Nanobody designs against a bacterial DUF4258 domain-containing protein

A tryptophan on one strand of this bacterial DUF4258 domain-containing protein lay under the CDR3 loop of a 122-residue nanobody, along with a neighbouring helix. CDR1 and CDR2 met a nearby loop and strand. All structures and binding effects here were computed, not measured.

Target sequence: MFFGSLQVLSLFQSCEWYILLKDVMASVENGKVVEYYPEYPKGPCVLVLQKNREGNPIHVVWGIPKNAFSPAVLVTAYKPDPLIWSDDFMERRK

Starting nanobody: QVQLVESGGGSVQPGESLRLSCQASGRIDNFAIMAWYRQAPGKQRELVARIIARTYPEYGDSAWGRFTISRDNTRNTVYLQMTSLNVEDTAVYYCNGERLSYEGPPDFRDYWGRGTQVTVSS

The two are predicted to dock like this:
């Protein structure tokens, strides 16, 4: 009925914590997979570039379930930092 | 809904090479994992190779060192380059993709192609 184990955390206190759960869920199928983190402390996950209803970018970390019976886990979401990420938020700046 | 269509299968002799392609009917840059599986007659389907995110490959034991998986998100295509083929590689090869879905609880939904036959015989 409800989404699985869903945790939306603000990782950056100076960033707006107005990333709404509805915006994350509504944009997941239109996202672009950015990075893979096999050694993430909470388990393997992928970084996905999504957008809110206004078109603003969101980076969302989705946990990859270990078996087919477990739902995907929303690990965290944040606004990508343009000083760290390329203009399209798909590549880290060198 | 995305459809996956394999091509490039056929009959070859031992030692030869073959390149399989998997064309998606839509975008694949939202697929977390793209993969190739195979099933020989009388055997269970097995993982040949998968590519996680954009560039992270993993290979099954049977493919290690001989096969290379790649994905081209701009062409919505996944490739399997097979070299040093032998008779034990004879199987139907299936393209598979896992995409995060919204249509219920968030999950990684599987998509499968119909398969392409690879036959290695002298």
């Amino acid at each position: 009925m409800f989404f699985g184990s869903l945790q939306v955390l603000s990782l950056f206190q100076s960033c707006e914590w107005y990333i709404l759960l509805k915006d994350v869920m509504a944009s997941v199928e239109n996202g672009k997979v950015v990075e893979y983190y096999p050694e993430y402390p909470k388990g393997p996950c992928v970084l996905v570039l999504q957008k809110n209803r206004e078109g603003n970018p969101i980076h969302v970390v989705w946990g990859i379930p270990k078996n087919a019976f477990s739902p995907a886990v929303l690990v965290t979401a944040y606004k990508p930092d343009p000083l760290i990420w390329s203009d399209d938020f798909m590549e880290r700046r060198k | 809904q995305v459809q996956l269509v394999e091509s490039g299968g056929g009959s070859v002799q031992p030692g030869e090479s073959l390149r399989l392609s998997c064309q998606a009917s839509g975008r694949i840059d939202n697929f977390a994992i793209m993969a190739w599986y195979r099933q020989a007659p009388g055997k269970q389907r097995e993982l040949v190779a998968r590519i996680i995110a954009r560039t992270y490959p993993e290979y099954g034991d049977s493919a290690w060192g001989r096969f290379t998986i790649s994905r081209d998100n701009t062409r919505n295509t996944v490739y399997l380059q097979m070299t040093s083929l032998n008779v034990e590689d004879t199987a139907v090869y299936y393209c598979n993709g896992e995409r995060l879905s919204y249509e219920g609880p968030p999950d990684f939904r599987d998509y499968w192609g119909r398969g392409t036959q690879v036959t290695v015989s002298s």

Residues are numbered sequentially along each chain, not by an antibody scheme. Every change was made in the binder, on the parent sequence, meaning the best design up to that point.

The first design carried A53L in CDR2, where alanine rested against target E35 and Y36. Against the parent sequence, it likely lost on binding. No reliable pose emerged, perhaps because leucine was too large to lie so close to the strand.

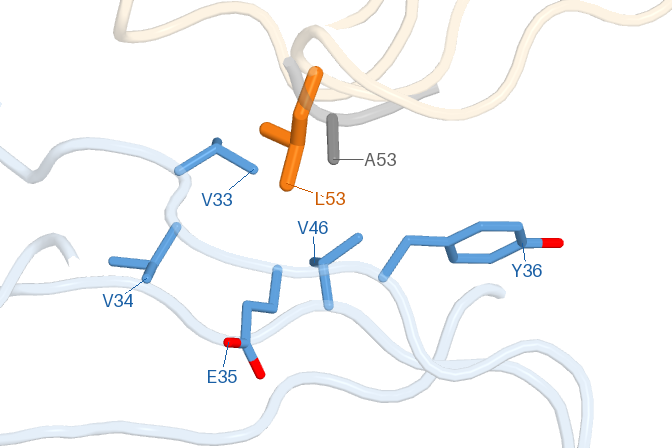
A53L overlaid on the parent pose near target E35 and Y36, with the old side chain gray, the new one orange and target residues blue. Here and below, any dashes link polar atoms that lie close in one sampled model; a bond that most other predictions lack is treated as absent in the text.

S101W replaced a CDR3 serine that hydrogen-bonded to target E29. It seemed, in the model, unfavorable to binding. The complex could not be placed with confidence; a bulky indole probably could not stand in for a small hydroxyl beside the acid.

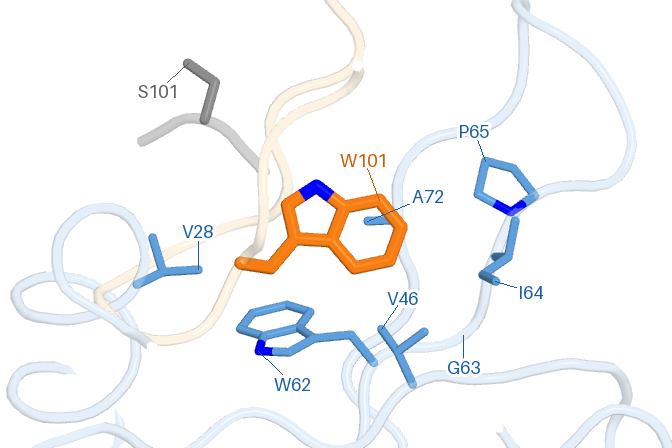
S101W overlaid on the parent pose, with target V28, W62 and I64.

Y56N and L100Y came together. Y56 in CDR2 lay against target Y36 and P38, and L100 in CDR3 against target V28 and W62. All told, the variant was predicted to bind more weakly. Its pose was uncertain, and either the lost ring at 56 or the added bulk at 100 could have been responsible.

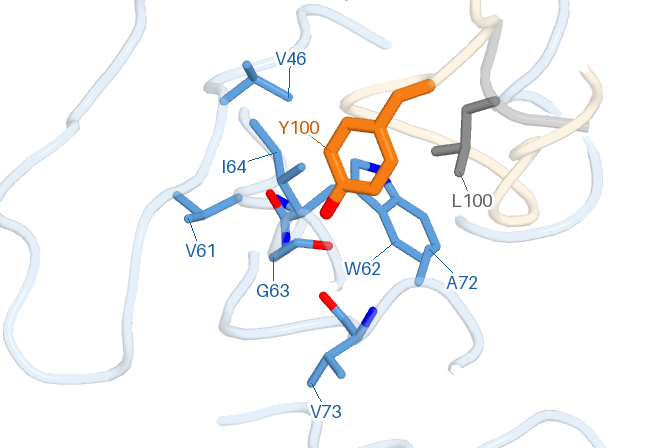
L100Y overlaid on the parent pose, with target V46, W62 and A72.

I52W enlarged a CDR2 residue that touched target Y36. There was reason to expect weaker binding. The model settled on no dependable arrangement, suggesting too little room for tryptophan beside that tyrosine.

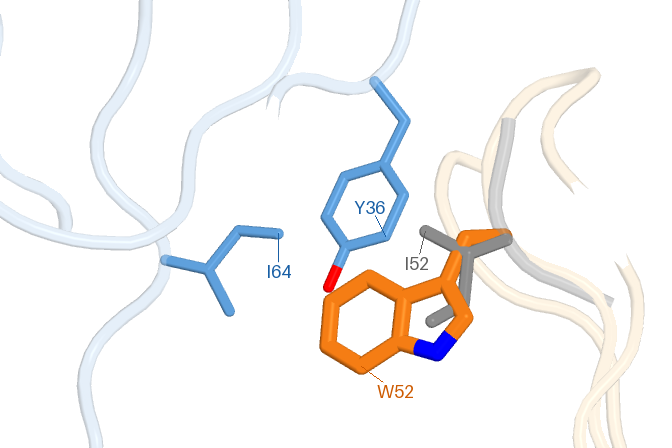
I52W overlaid on the parent pose, with target Y36 and I64.

E98M altered a CDR3 glutamate that had no stable contact with the target. With this change, predicted affinity rose. Methionine reached target I64 and binder F108 gained target V46, although binder N30 and R54 each lost a hydrogen bond. A flexible nonpolar chain probably suited this hydrophobic surface better than a charge did. E98M was carried forward.

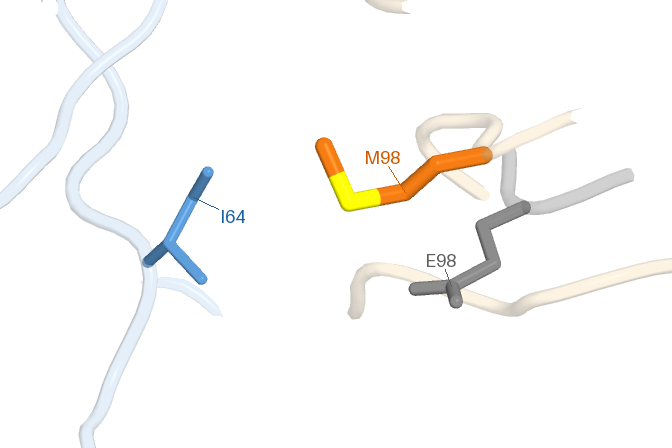
E98M beside target I64.

D29V changed a CDR1 aspartate that leaned on target K32 and shared a backbone hydrogen bond with target V33. Taken on its own, it appeared in the model to disfavor binding strongly. No trustworthy pose remained. Valine can form the same backbone bond, so the aspartate side chain may have held the loop in shape or complemented the lysine's charge.

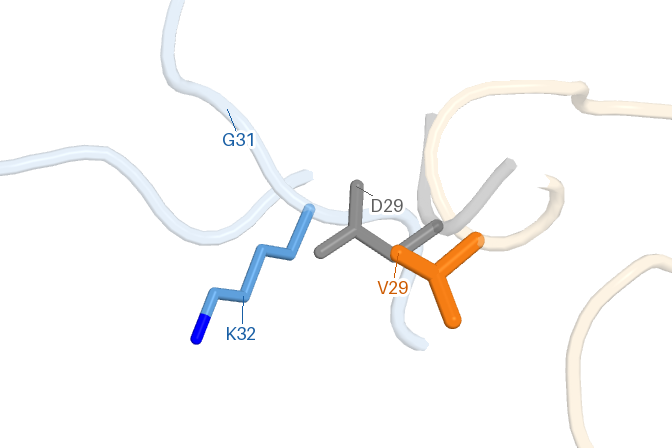
D29V beside target G31 and K32.

F108W enlarged a CDR3 ring that sat against target V46, W62, I64 and A72. Against the parent sequence, it likely won on binding by a wide margin. Tryptophan lay on target P65 and A72, and its backbone hydrogen-bonded to those of target F69 and S70. Binder R54 also regained its bond to target V34. The larger ring seemed to seat CDR3 along the target loop, allowing the main chains to pair. F108W joined the parent sequence.

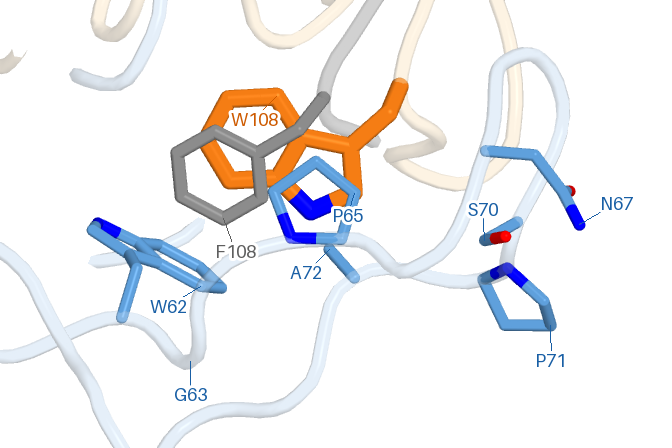
F108W among target W62, G63, P65, S70 and A72.

G104A added a methyl group to a CDR3 position with no lasting target contact. The prediction suggested that it was favorable to binding. Alanine made no steady contact either. Binder W108 gained target V46, while binder P106 lost its backbone bond to target A72, and binder M98 and D110 left target A68. These contacts did not explain the gain, though alanine may have stiffened the loop. G104A was kept.

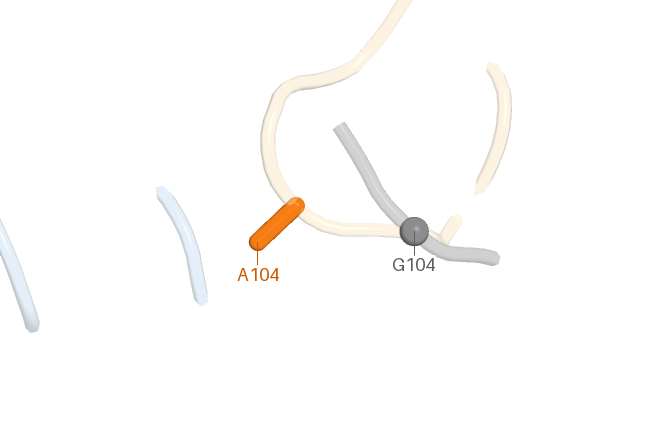
G104A, with no target residue near enough to be drawn.

L100V shortened the leucine resting on target V28 and W62. All told, this variant was predicted to bind much more weakly. Valine still touched both and added target A72, so the list of partners did not account for the loss. Leucine's reach and shape may have filled the space better, which would also fit the earlier result with tyrosine, although that change was not tested alone.

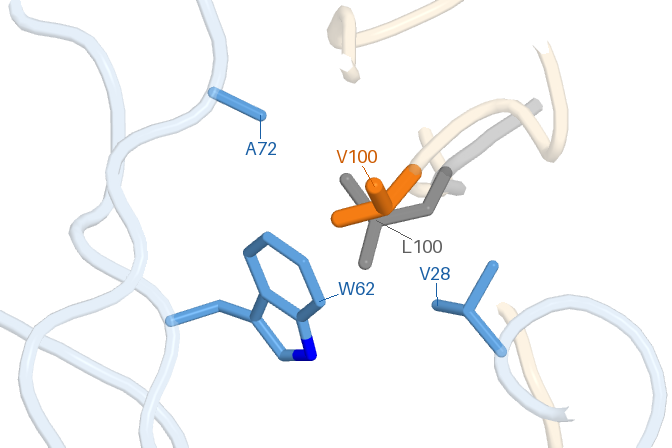
L100V against target V28, W62 and A72.

Y56F removed the hydroxyl from the ring lying on target Y36 and P38. Binding was expected to be neither stronger nor weaker. Phenylalanine kept both contacts, implying that the ring did the work. The parent sequence retained tyrosine.

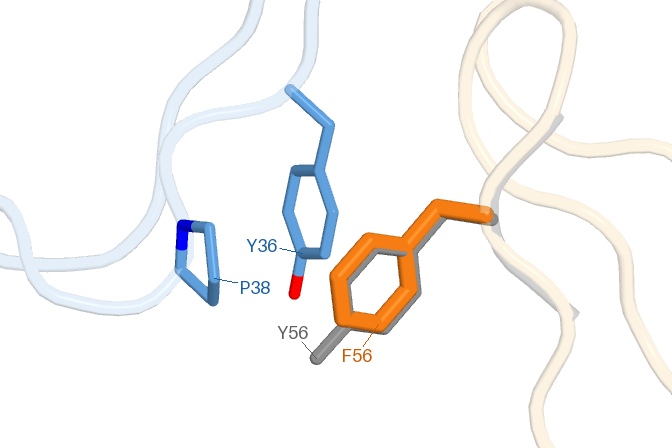
Y56F against target Y36 and P38.

The next design combined F31V in CDR1, where phenylalanine only grazed target V33, with P105W in CDR3, where proline had no consistent partner. With these changes, predicted affinity fell steeply. V31 still grazed target V33, while W105 met target M25 and P71 and hydrogen-bonded to the backbone of target A72. In CDR2, however, A53 lost target Y36 and Y56 lost target P38. Either change might have disturbed a loop's shape, and their effects could not be separated.

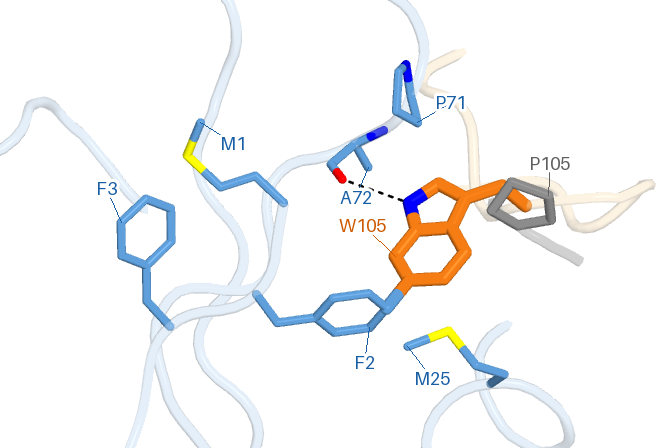
P105W near target F3, M25, P71 and A72.

D29Y put an aromatic ring in place of the aspartate whose backbone paired with target V33. By itself, it appeared to disfavor modelled binding heavily. The pose was again unresolved; like valine, tyrosine lacked the short acidic side chain.

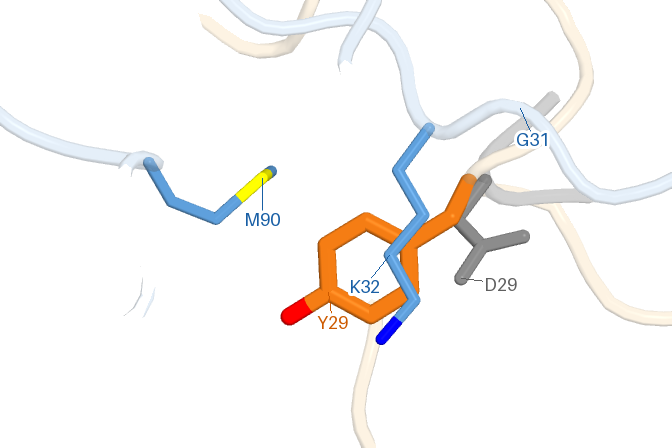
D29Y near target G31, K32 and M90.

D29G removed the side chain from that same backbone partner of target V33. Against the parent sequence, it likely lost badly on binding, and it gave no convincing pose. With branched, aromatic and minimal replacements all faring alike, crowding alone was a poor explanation. Something particular to aspartate, perhaps its charge or its hold on CDR1, seemed to matter.

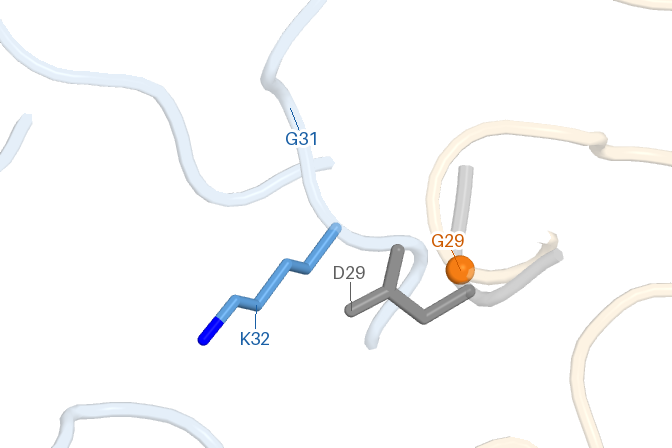
D29G beside target G31 and K32.

P106V and R109K were both in CDR3. Proline touched target M25 and W62, and arginine had no settled contact. The pair seemed, by prediction, favorable to binding. V106 kept proline's partners, added target V28 and A72, and restored the backbone bond to A72, while K109 merely brushed target F69. Binder Y102 and W108 each gave up a packing contact. Valine offers a branched hydrophobic surface and a backbone NH that proline lacks, making it a plausible cause, but neither change was isolated. Both were carried forward.

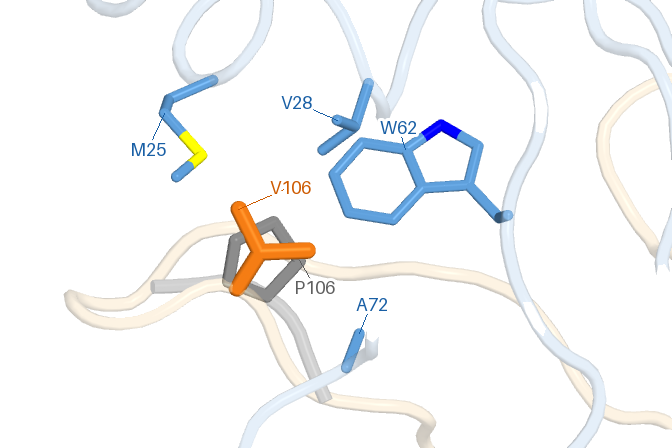
P106V among target M25, V28, W62 and A72.

R54A truncated a CDR2 arginine that formed a salt bridge with target E91, lay against target M90 and hydrogen-bonded to the backbones of target V34 and M90. Overall, the variant was computed to bind more weakly. Alanine held none of these contacts, presumably lacking both the length and the charge.

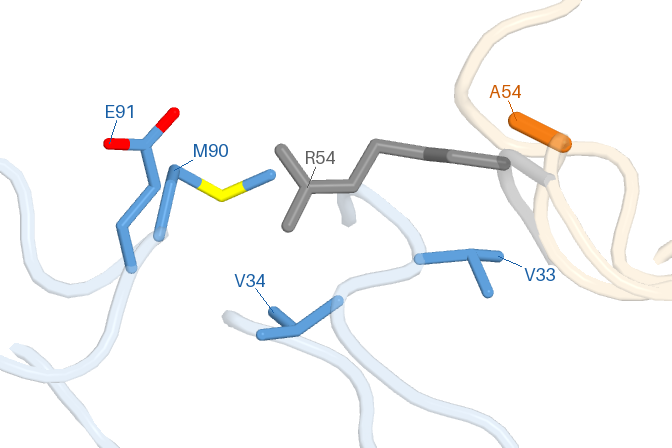
R54A near target V33, V34, M90 and E91.

P57I and D107T were made together. P57 in CDR2 had no regular target contact, while D107 in CDR3 touched and hydrogen-bonded to target S70. There was reason to expect essentially unchanged binding. I57 remained without a partner, T107 kept both interactions with the serine, and binder W108 gained target I64. Threonine's hydroxyl apparently could substitute for the carboxylate. Neither change was kept.

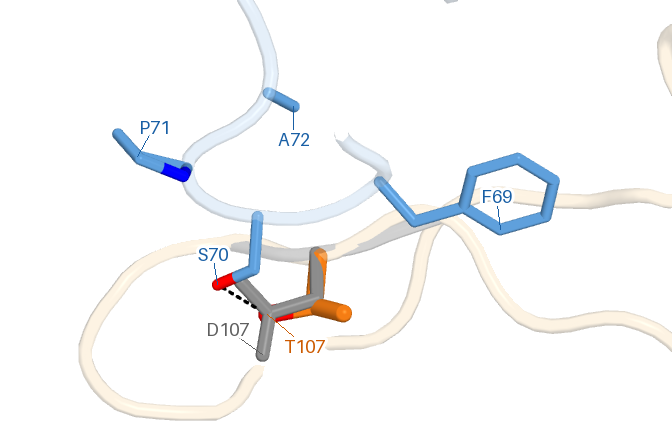
D107T, from the paired design, beside target F69, S70, P71 and A72.

D107T was then made alone, again replacing the hydrogen-bond partner of target S70. Predicted affinity held steady. This time threonine only skimmed target S70, P71 and A72, and binder W108 and D110 lost target F69 while W108 gained target V46. Since the outcome was similar with or without the bond to the serine, that bond probably contributed little. Aspartate stayed.

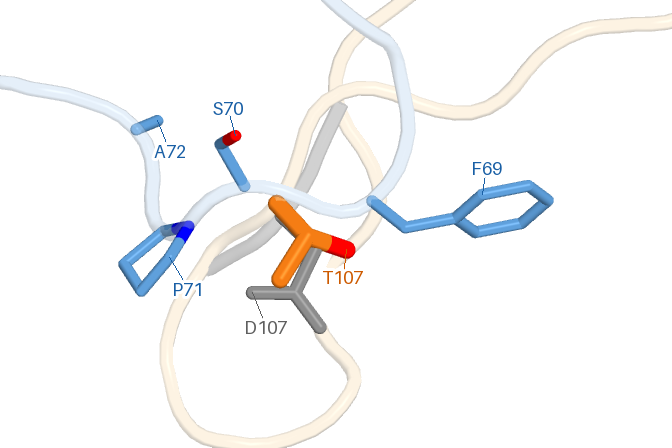
D107T alone, beside target F69, S70, P71 and A72.

The best design overall carried E98M, G104A, P106V, F108W and R109K, all in CDR3. It had a confidently modelled interface and was predicted to bind far more strongly than the starting nanobody.

Final nanobody: QVQLVESGGGSVQPGESLRLSCQASGRIDNFAIMAWYRQAPGKQRELVARIIARTYPEYGDSAWGRFTISRDNTRNTVYLQMTSLNVEDTAVYYCNGMRLSYEAPVDWKDYWGRGTQVTVSS

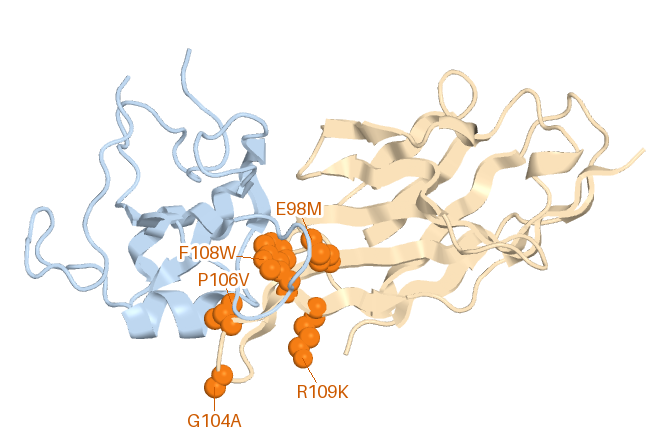
The whole final complex, with the target pale blue, the binder pale orange and the side chains that differ from the start as orange spheres.

The predictions favored a hydrophobic CDR3 over target M25, V28, W62 and A72, with leucine at binder position 100 and valine at 106, the latter tested only alongside K109. Along the target loop from P65 to A72, they favored tryptophan at 108, methionine over glutamate at 98, and main-chain pairing with the target. Alanine was preferred to glycine at 104, away from the interface. Outside CDR3, they favored aspartate at 29 beside target K32 and V33, arginine at 54 reaching target E91, and an aromatic ring at 56 over target Y36 and P38. The hydroxyl at 56 and the acid at 107 appeared dispensable. The computed results argued against bulkier residues at 52, 53 and 101, shortening 54 or 100, replacing D29, and the pairs Y56N with L100Y and F31V with P105W.